The target was a DUF1905 domain-containing protein from Actinomycetes, possibly one domain of a longer chain. The site lay across several strands and the neighboring loops and helices, mixing aromatic side chains with arginines and a lysine. The binder was a nanobody, numbered sequentially along its chain.

Target: MDVDFEARLRLWDARKHDSWTFVDLPTDLADEIADAAEGVSRGFGSVRVEATIGTTTWRTSIFPGAETYVLPIKAAVRRRESVEAGDVARVRLRLVDVDGPA

Starting nanobody: EVQLVESGGGLVQAGGSLRLSCAASGFTFSDIDYYWYRQAPGKEREWVAAIFEDGFTFYADSVKGRFTISRDNSKNTVYLQMNSLKPEDTAVYYCNVEDFSAKGTTLDYWGQGTQVTVSS

This is the structural model for those sequences.
Amino acid sequence: MDVDFEARLRLWDARKHDSWTFVDLPTDLADEIADAAEGVSRGFGSVRVEATIGTTTWRTSIFPGAETYVLPIKAAVRRRESVEAGDVARVRLRLVDVDGPA
Amino acid sequence: EVQLVESGGGLVQAGGSLRLSCAASGFTFSDIDYYWYRQAPGKEREWVAAIFEDGFTFYADSVKGRFTISRDNSKNTVYLQMNSLKPEDTAVYYCNVEDFSAKGTTLDYWGQGTQVTVSS
Repeated sequence: MDVDFEARLRLWDARKHDSWTFVDLPTDLADEIADAAEGVSRGFGSVRVEATIGTTTWRTSIFPGAETYVLPIKAAVRRRESVEAGDVARVRLRLVDVDGPA
Repeated sequence: EVQLVESGGGLVQAGGSLRLSCAASGFTFSDIDYYWYRQAPGKEREWVAAIFEDGFTFYADSVKGRFTISRDNSKNTVYLQMNSLKPEDTAVYYCNVEDFSAKGTTLDYWGQGTQVTVSS
């Protein structure tokens, strides 16, 4: 399953500039991802993904947040793509734990 | 190669605390994310907590505020401090490791698990 969306990078704690950086997934995509991940993930809740921003692709997980999944954006990715909290990024996710054609 | 050994489980009264440990060995990379999962009898395995190689932590809503994940990279060990335990926390707890540096080959390792039983 591949999904593509725009999201604003945000600080985990907006009161701390050096806080960790995330994007929230659109809520309609969260429902689709939860359905696609049913029965094929390493455990209920988190979903293993391959994420792409710009030219950088990395493996990570999305985690259930308060209202939707959150995707952490690792510091190495942010440096390579010259993005930071406050920027809007085009994000592509491929679910690697979904037992599709593999 | 990679081996994960969980310890620290046991029987505890509701409201009590336990500290789980997971010792990892046999890997040569520093970019390791640790996860805790749990599985109650007759239920699907569920994610509990994660700690990334850069120290950032995530928690399932059902444990947030009660459980704390931490790591000691000098010992290649991850911990789960479980406070204010409830009977609903009764499960086998599993440690899981993802090796981010293994491009194209994500290595997914699991421990044998440690039983936690919370009596009312």

All structures and binding effects here came from computation, so none is an experimental result. Each mutant was made from the best design so far, the current lead, and compared with it.

The first mutant was Y35→W + F52→Y + E53→H. Y35 in CDR1 hydrogen-bonded to target S61 and lay against target F63. In CDR2, F52 touched target F63 and P72, while E53 had no steady partner. The predicted grip loosened. No reliable pose emerged, so crowding around target F63 by the two larger rings was only a guess.

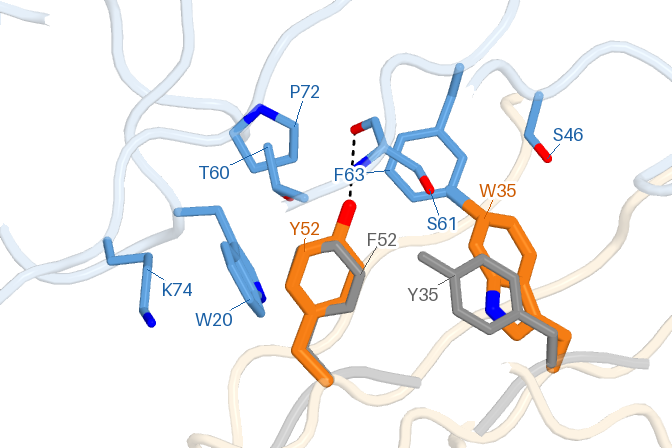
F52→Y and Y35→W near target S61, F63 and P72, with old side chains gray, new ones orange and target residues blue. Dashes in these pictures mark polar contacts in a single prediction; the text follows the consensus of the predictions, so the two can differ.

Next came Y35→S + F56→L + F100→W + D108→E. Besides Y35, this replaced CDR2's F56, which rested on target W12, W20 and F22, and two CDR3 residues: F100, against target W58 and K74, and D108, salt-bridged to target R42. Relative to the current lead, the modelled association weakened. The pose was uncertain, and no single mutation could be blamed.

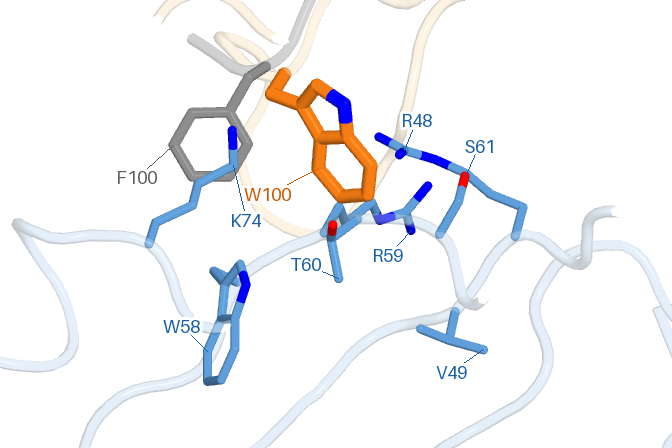
F100→W, overlaid on the earlier pose, near target W58, R59 and K74.

E53→Y + F56→A changed the unpartnered glutamate and the ring lying on the target's aromatic cluster. Predicted affinity fell below baseline. There was no trustworthy pose, but alanine's methyl group probably could not cover the surface that phenylalanine had.

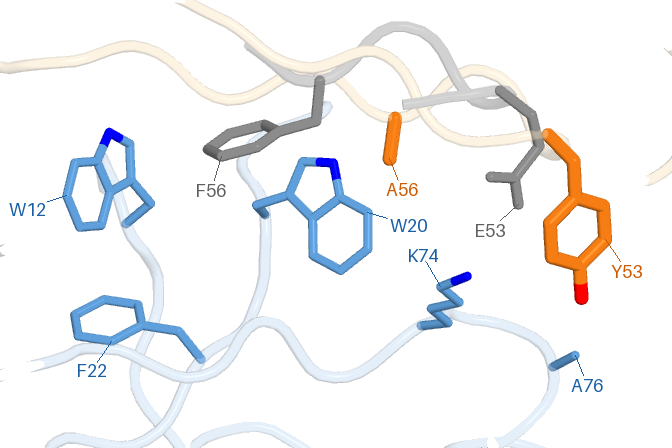
F56→A and E53→Y near target W12, W20 and F22.

D54→S + F56→E + F58→I + D108→L took in three CDR2 positions and the salt bridge to target R42. D54 touched target W20, as F56 did, and F58 sat on target F22, F63 and V70. The computed grip slackened, with no dependable pose. Putting a carboxylate against aromatic rings was one plausible cost, since burying a charge means stripping away its water.

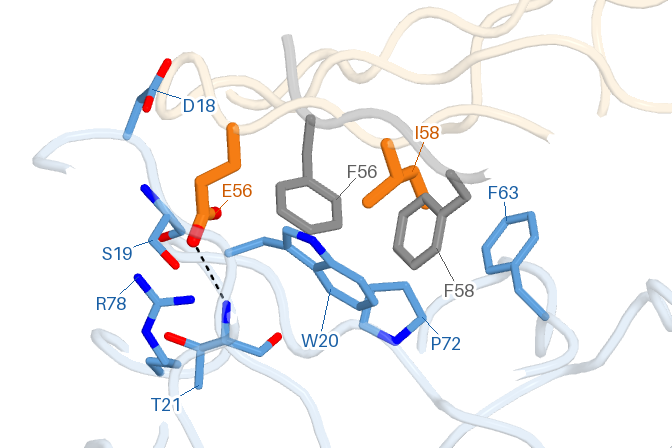
F56→E and F58→I near target W20, F63 and P72.

F58→N + T106→Y altered the ring on target F63 and V70 along with a CDR3 threonine that hydrogen-bonded to target R59. The association was predicted to be weaker than the current lead's. The placement was unresolved, though a small polar amide seemed a poor match for that greasy patch.

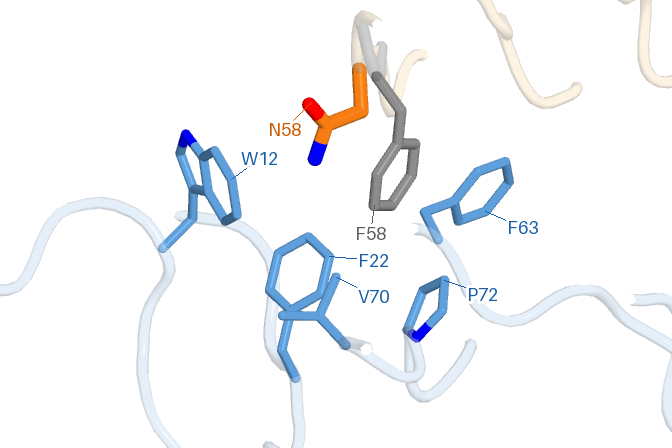
F58→N, overlaid on the earlier pose, near target F22, F63 and V70.

Y35→A + T106→M replaced two hydroxyl-bearing residues, the partners of target S61 and R59 respectively. Expected affinity dropped. Neither new side chain could make the old hydrogen bond, which may have mattered, but no firm pose was available to check.

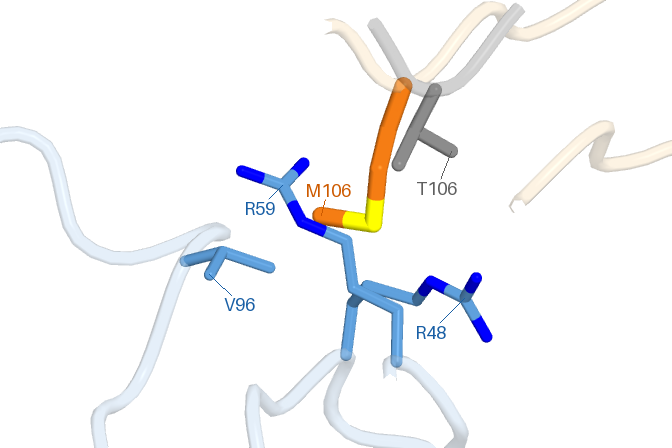
T106→M, overlaid on the earlier pose, near target R48 and R59.

In D33→N + Y35→R + G55→S + F58→A, CDR1's D33 had formed a salt bridge with target K74, G55 had grazed target W20, and Y35 and F58 had shared target F63. The modelled hold loosened, and the pose was unreliable. Trading an acid for an amide and adding an arginine probably suited this basic surface poorly, as did losing both rings.

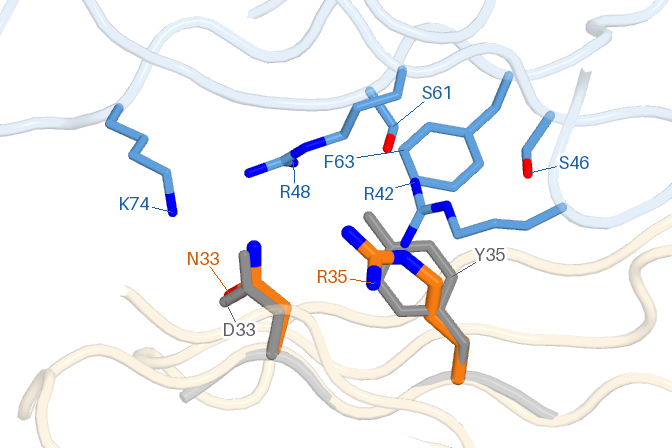
Y35→R and D33→N, overlaid on the earlier pose, near target S61, F63 and K74.

F52→L + F56→L + F58→G + E98→K changed all three CDR2 phenylalanines on the hydrophobic patch, plus a CDR3 glutamate paired with target R48. Against the current lead, the computed association weakened. No convincing pose was found. Losing the whole side chain at 58 and placing lysine near an arginine were reasonable suspects.

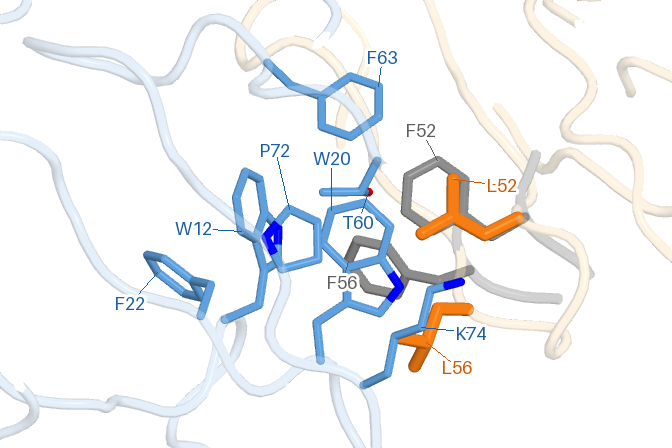
F56→L and F52→L near target W20, F63 and P72.

Y35→N + A50→S + F52→Y + E98→Q involved three residues touching target F63, including CDR2's A50, and the salt bridge to target R48. Predicted affinity stayed about at baseline, and the current lead was kept. In a shifted pose, N35 had no steady contact, S50 and Q98 only brushed the target, and Y52 lay on target W20 and P72. Binder D108 gained a bridge to target R48, perhaps offsetting the one lost.

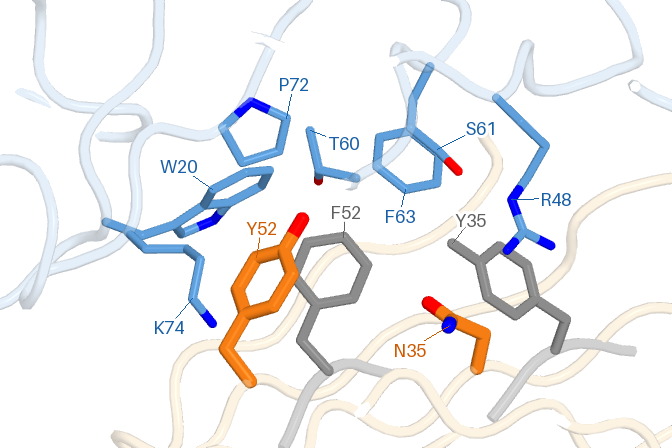
F52→Y and Y35→N near target W20, S61, F63 and P72.

N96→D + F100→L were both in CDR3, where N96 hydrogen-bonded to target R42 and F100 leaned on target W58 and K74. The predicted grip tightened, and this became the current lead. D96 formed salt bridges with target R42 and R48, while L100 settled against target R59. An acid between two arginines was the likeliest explanation, although the mutations were not tested separately.

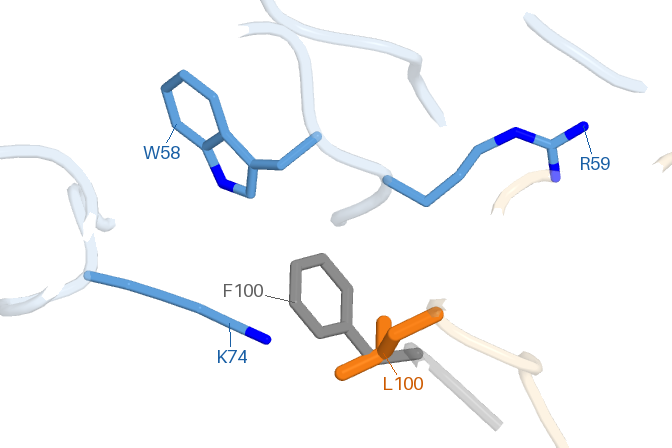
F100→L near target W58, R59 and K74.

On that background came F52→L + D54→K + E98→L + K103→G. F52 now touched target F63, P72 and K74, D54 grazed target K74, E98 bridged target R48 and R59, and CDR3's K103 had no steady contact. The modelled association strengthened greatly, and all four were carried forward.

The pose shifted. L52 reached target W20 while keeping F63 and P72, K54 lay on target W20 despite the like charge of target R78 nearby, L98 packed on target R48 and T60, and G103 skimmed target R80. Framework Y37 and Y94 gained contacts with target V98 and P101. Better nonpolar fit may have outweighed the lost salt bridges, but no one mutation could take the credit.

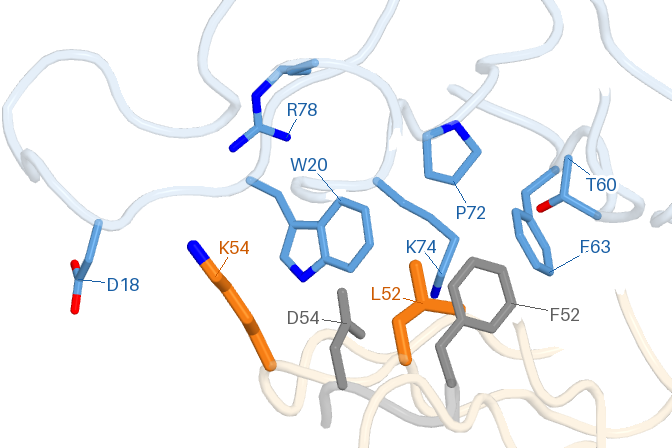
F52→L and D54→K near target W20, F63, P72 and R78.

Y35→N + F58→Y + G104→D + T106→Y followed. Y35 still met target S61 and F63, F58 covered target F63 and V70, G104 in CDR3 grazed target T57, and T106 hydrogen-bonded to the backbone of target R59. Computed affinity fell far below the current lead's, with no credible pose. Since N35 had been tolerated once, extra bulk at the other three positions was a possible cause.

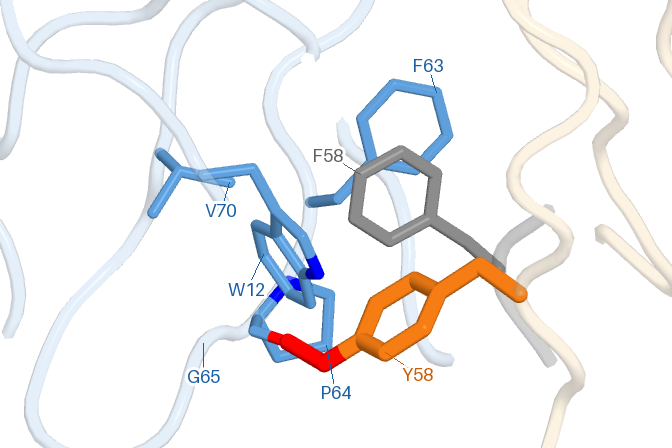
F58→Y near target F63, P64 and V70.

F58→L + D96→M + L100→F + T106→V again changed 58 and 106, along with D96, bridged to target R48, and L100, which now rested on target W58 and K74. The expected grip loosened sharply. The pose moved, L58 touched target W20 and F63, and M96, F100 and V106 had no steady contacts. Removing both a charge pair and a hydrogen-bonding hydroxyl probably helped dislodge CDR3.

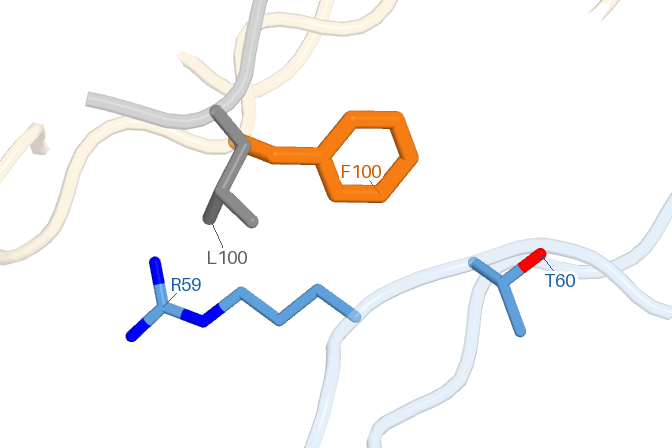
L100→F, with the old binder overlaid on the new pose, near target R59 and T60.

G104→W + D108→Y replaced the glycine beside target T57 and an aspartate now paired with target R48. Relative to the current lead, the predicted association was much weaker. W104 only skimmed target T57 and W58. Y108 lay on target R48 and R59 but could not balance their charge, a likely cost, and binder Y37 and W110 lost touch with target V98.

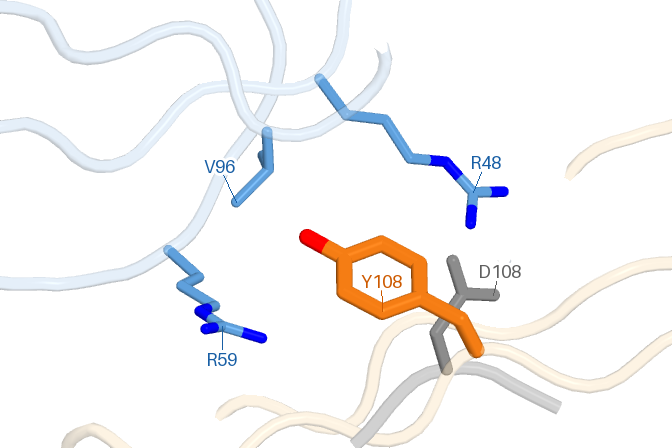
D108→Y, with the old binder overlaid on the new pose, near target R48 and R59.

In G55→N + F56→L + A102→E, G55 had no steady partner, F56 lay on target W12 and W20, and the backbone of CDR3's A102 hydrogen-bonded to target R80. Modelled affinity rose, making this the current lead. E102 formed a salt bridge with target R79, L56 fitted against target W20 and P72, and N55 brushed target W20. Binder E53 also engaged target K74 and A75. The new charge pair plausibly helped, and leucine at 56, present in two earlier losing mutants, was evidently acceptable here.

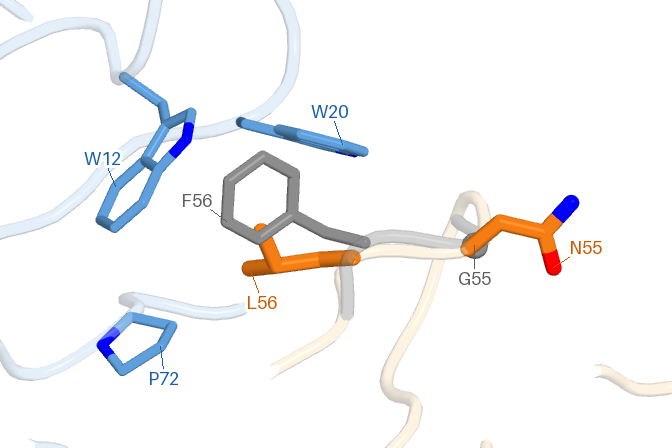
F56→L and G55→N near target W12, W20 and P72.

L56→Y + F58→D + E102→F changed the leucine on target W20 and P72, the ring on target F63, V70 and P72, and the partner of target R79. The computed grip became far looser. The pose was too uncertain to read, but an acid on the hydrophobic patch and a lost salt bridge were both likely penalties.

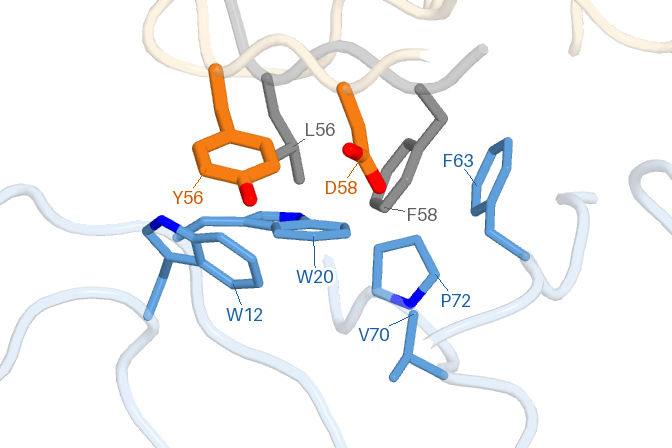
L56→Y and F58→D near target W20, F63, V70 and P72.

L56→I + L98→D + L100→V + G104→S replaced three leucines, which touched target W20 and P72, R48, and W58 and K74 respectively, plus a glycine skimming target T56 to R59. The predicted association weakened greatly. I56 moved to target W12 and W20, D98 bridged target R48, V100 kept the old partners, and S104 had no steady contact. Binder D31 and E53 lost their contacts with target K74. The new bridge apparently did not compensate, though the contacts did not fully explain so large a drop.

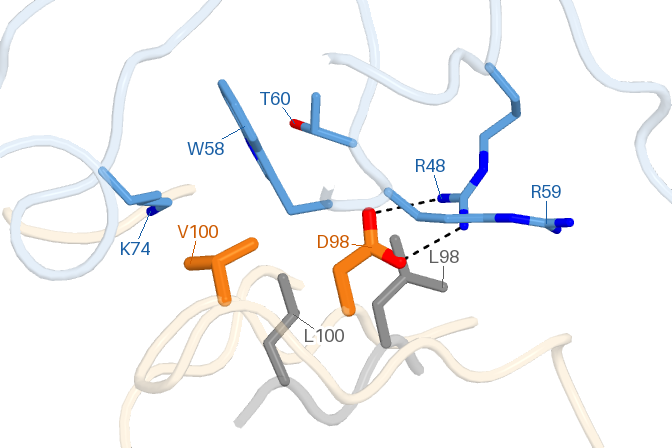
L100→V and L98→D near target R48, W58 and K74.

Y35→N + K54→M + F58→L + L100→F altered both rings on target F63, the lysine that packed and made a backbone hydrogen bond with target W20, and the leucine on target W58 and K74. Expected affinity slipped below baseline. N35 only grazed the target, M54 moved to target D18, L58 touched target W12 and F63, and F100 kept the same partners. Reduced coverage of target W20, V70 and P72 was a likely reason.

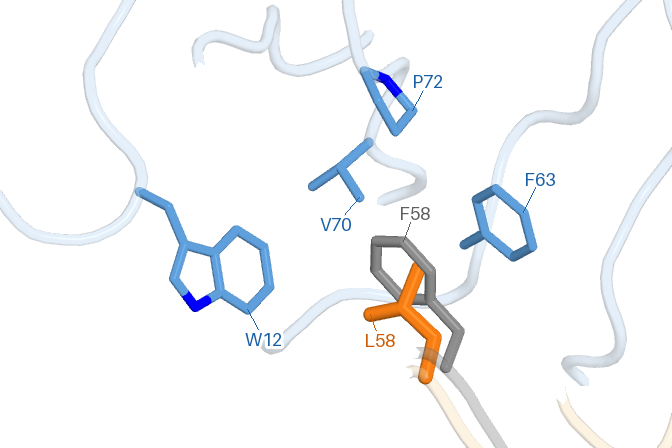
F58→L near target W12, F63, V70 and P72.

The best design overall therefore carried F52→L + D54→K + G55→N + F56→L + N96→D + E98→L + F100→L + A102→E + K103→G. It was predicted to bind far better than the start, with a confidently modelled interface.

Final nanobody: EVQLVESGGGLVQAGGSLRLSCAASGFTFSDIDYYWYRQAPGKEREWVAAILEKNLTFYADSVKGRFTISRDNSKNTVYLQMNSLKPEDTAVYYCDVLDLSEGGTTLDYWGQGTQVTVSS

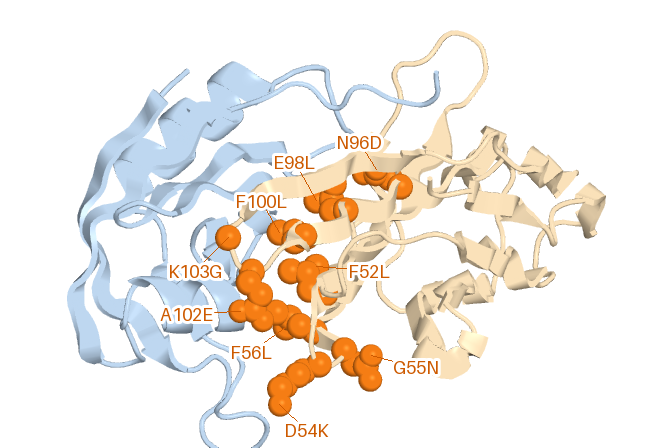
The whole final complex, with the target pale blue, the binder pale orange and side chains that differ from the start as orange spheres.

Since mutations always came in groups, the lessons for single positions were inferences. The predictions favored nonpolar cover for target W20, F63, V70 and P72, supplied by leucines at binder 52 and 56 and phenylalanine at 58, with K54 also lying on the tryptophan. Every mutant that replaced F58 fared worse. Y35 fitted target S61 and F63, although one mutant lost it without predicted cost.

Around that patch, the predictions favored binder acids facing the target's basic residues: D31 and D33 at K74, D96 and D108 at R48, E102 at R79, and framework E46 at R42. Binder 98 was an exception, as the best designs had leucine there against target R48. CDR3 also did best with leucine at 100, glycine at 104 and threonine at 106, while framework Y37, Y94 and W110 held the target's tail from V98 to P101. The changes to avoid, by these predictions, were acids or tiny side chains at binder 56 and 58, added bulk at 104 and 106, and removal of the acids at 96 and 108.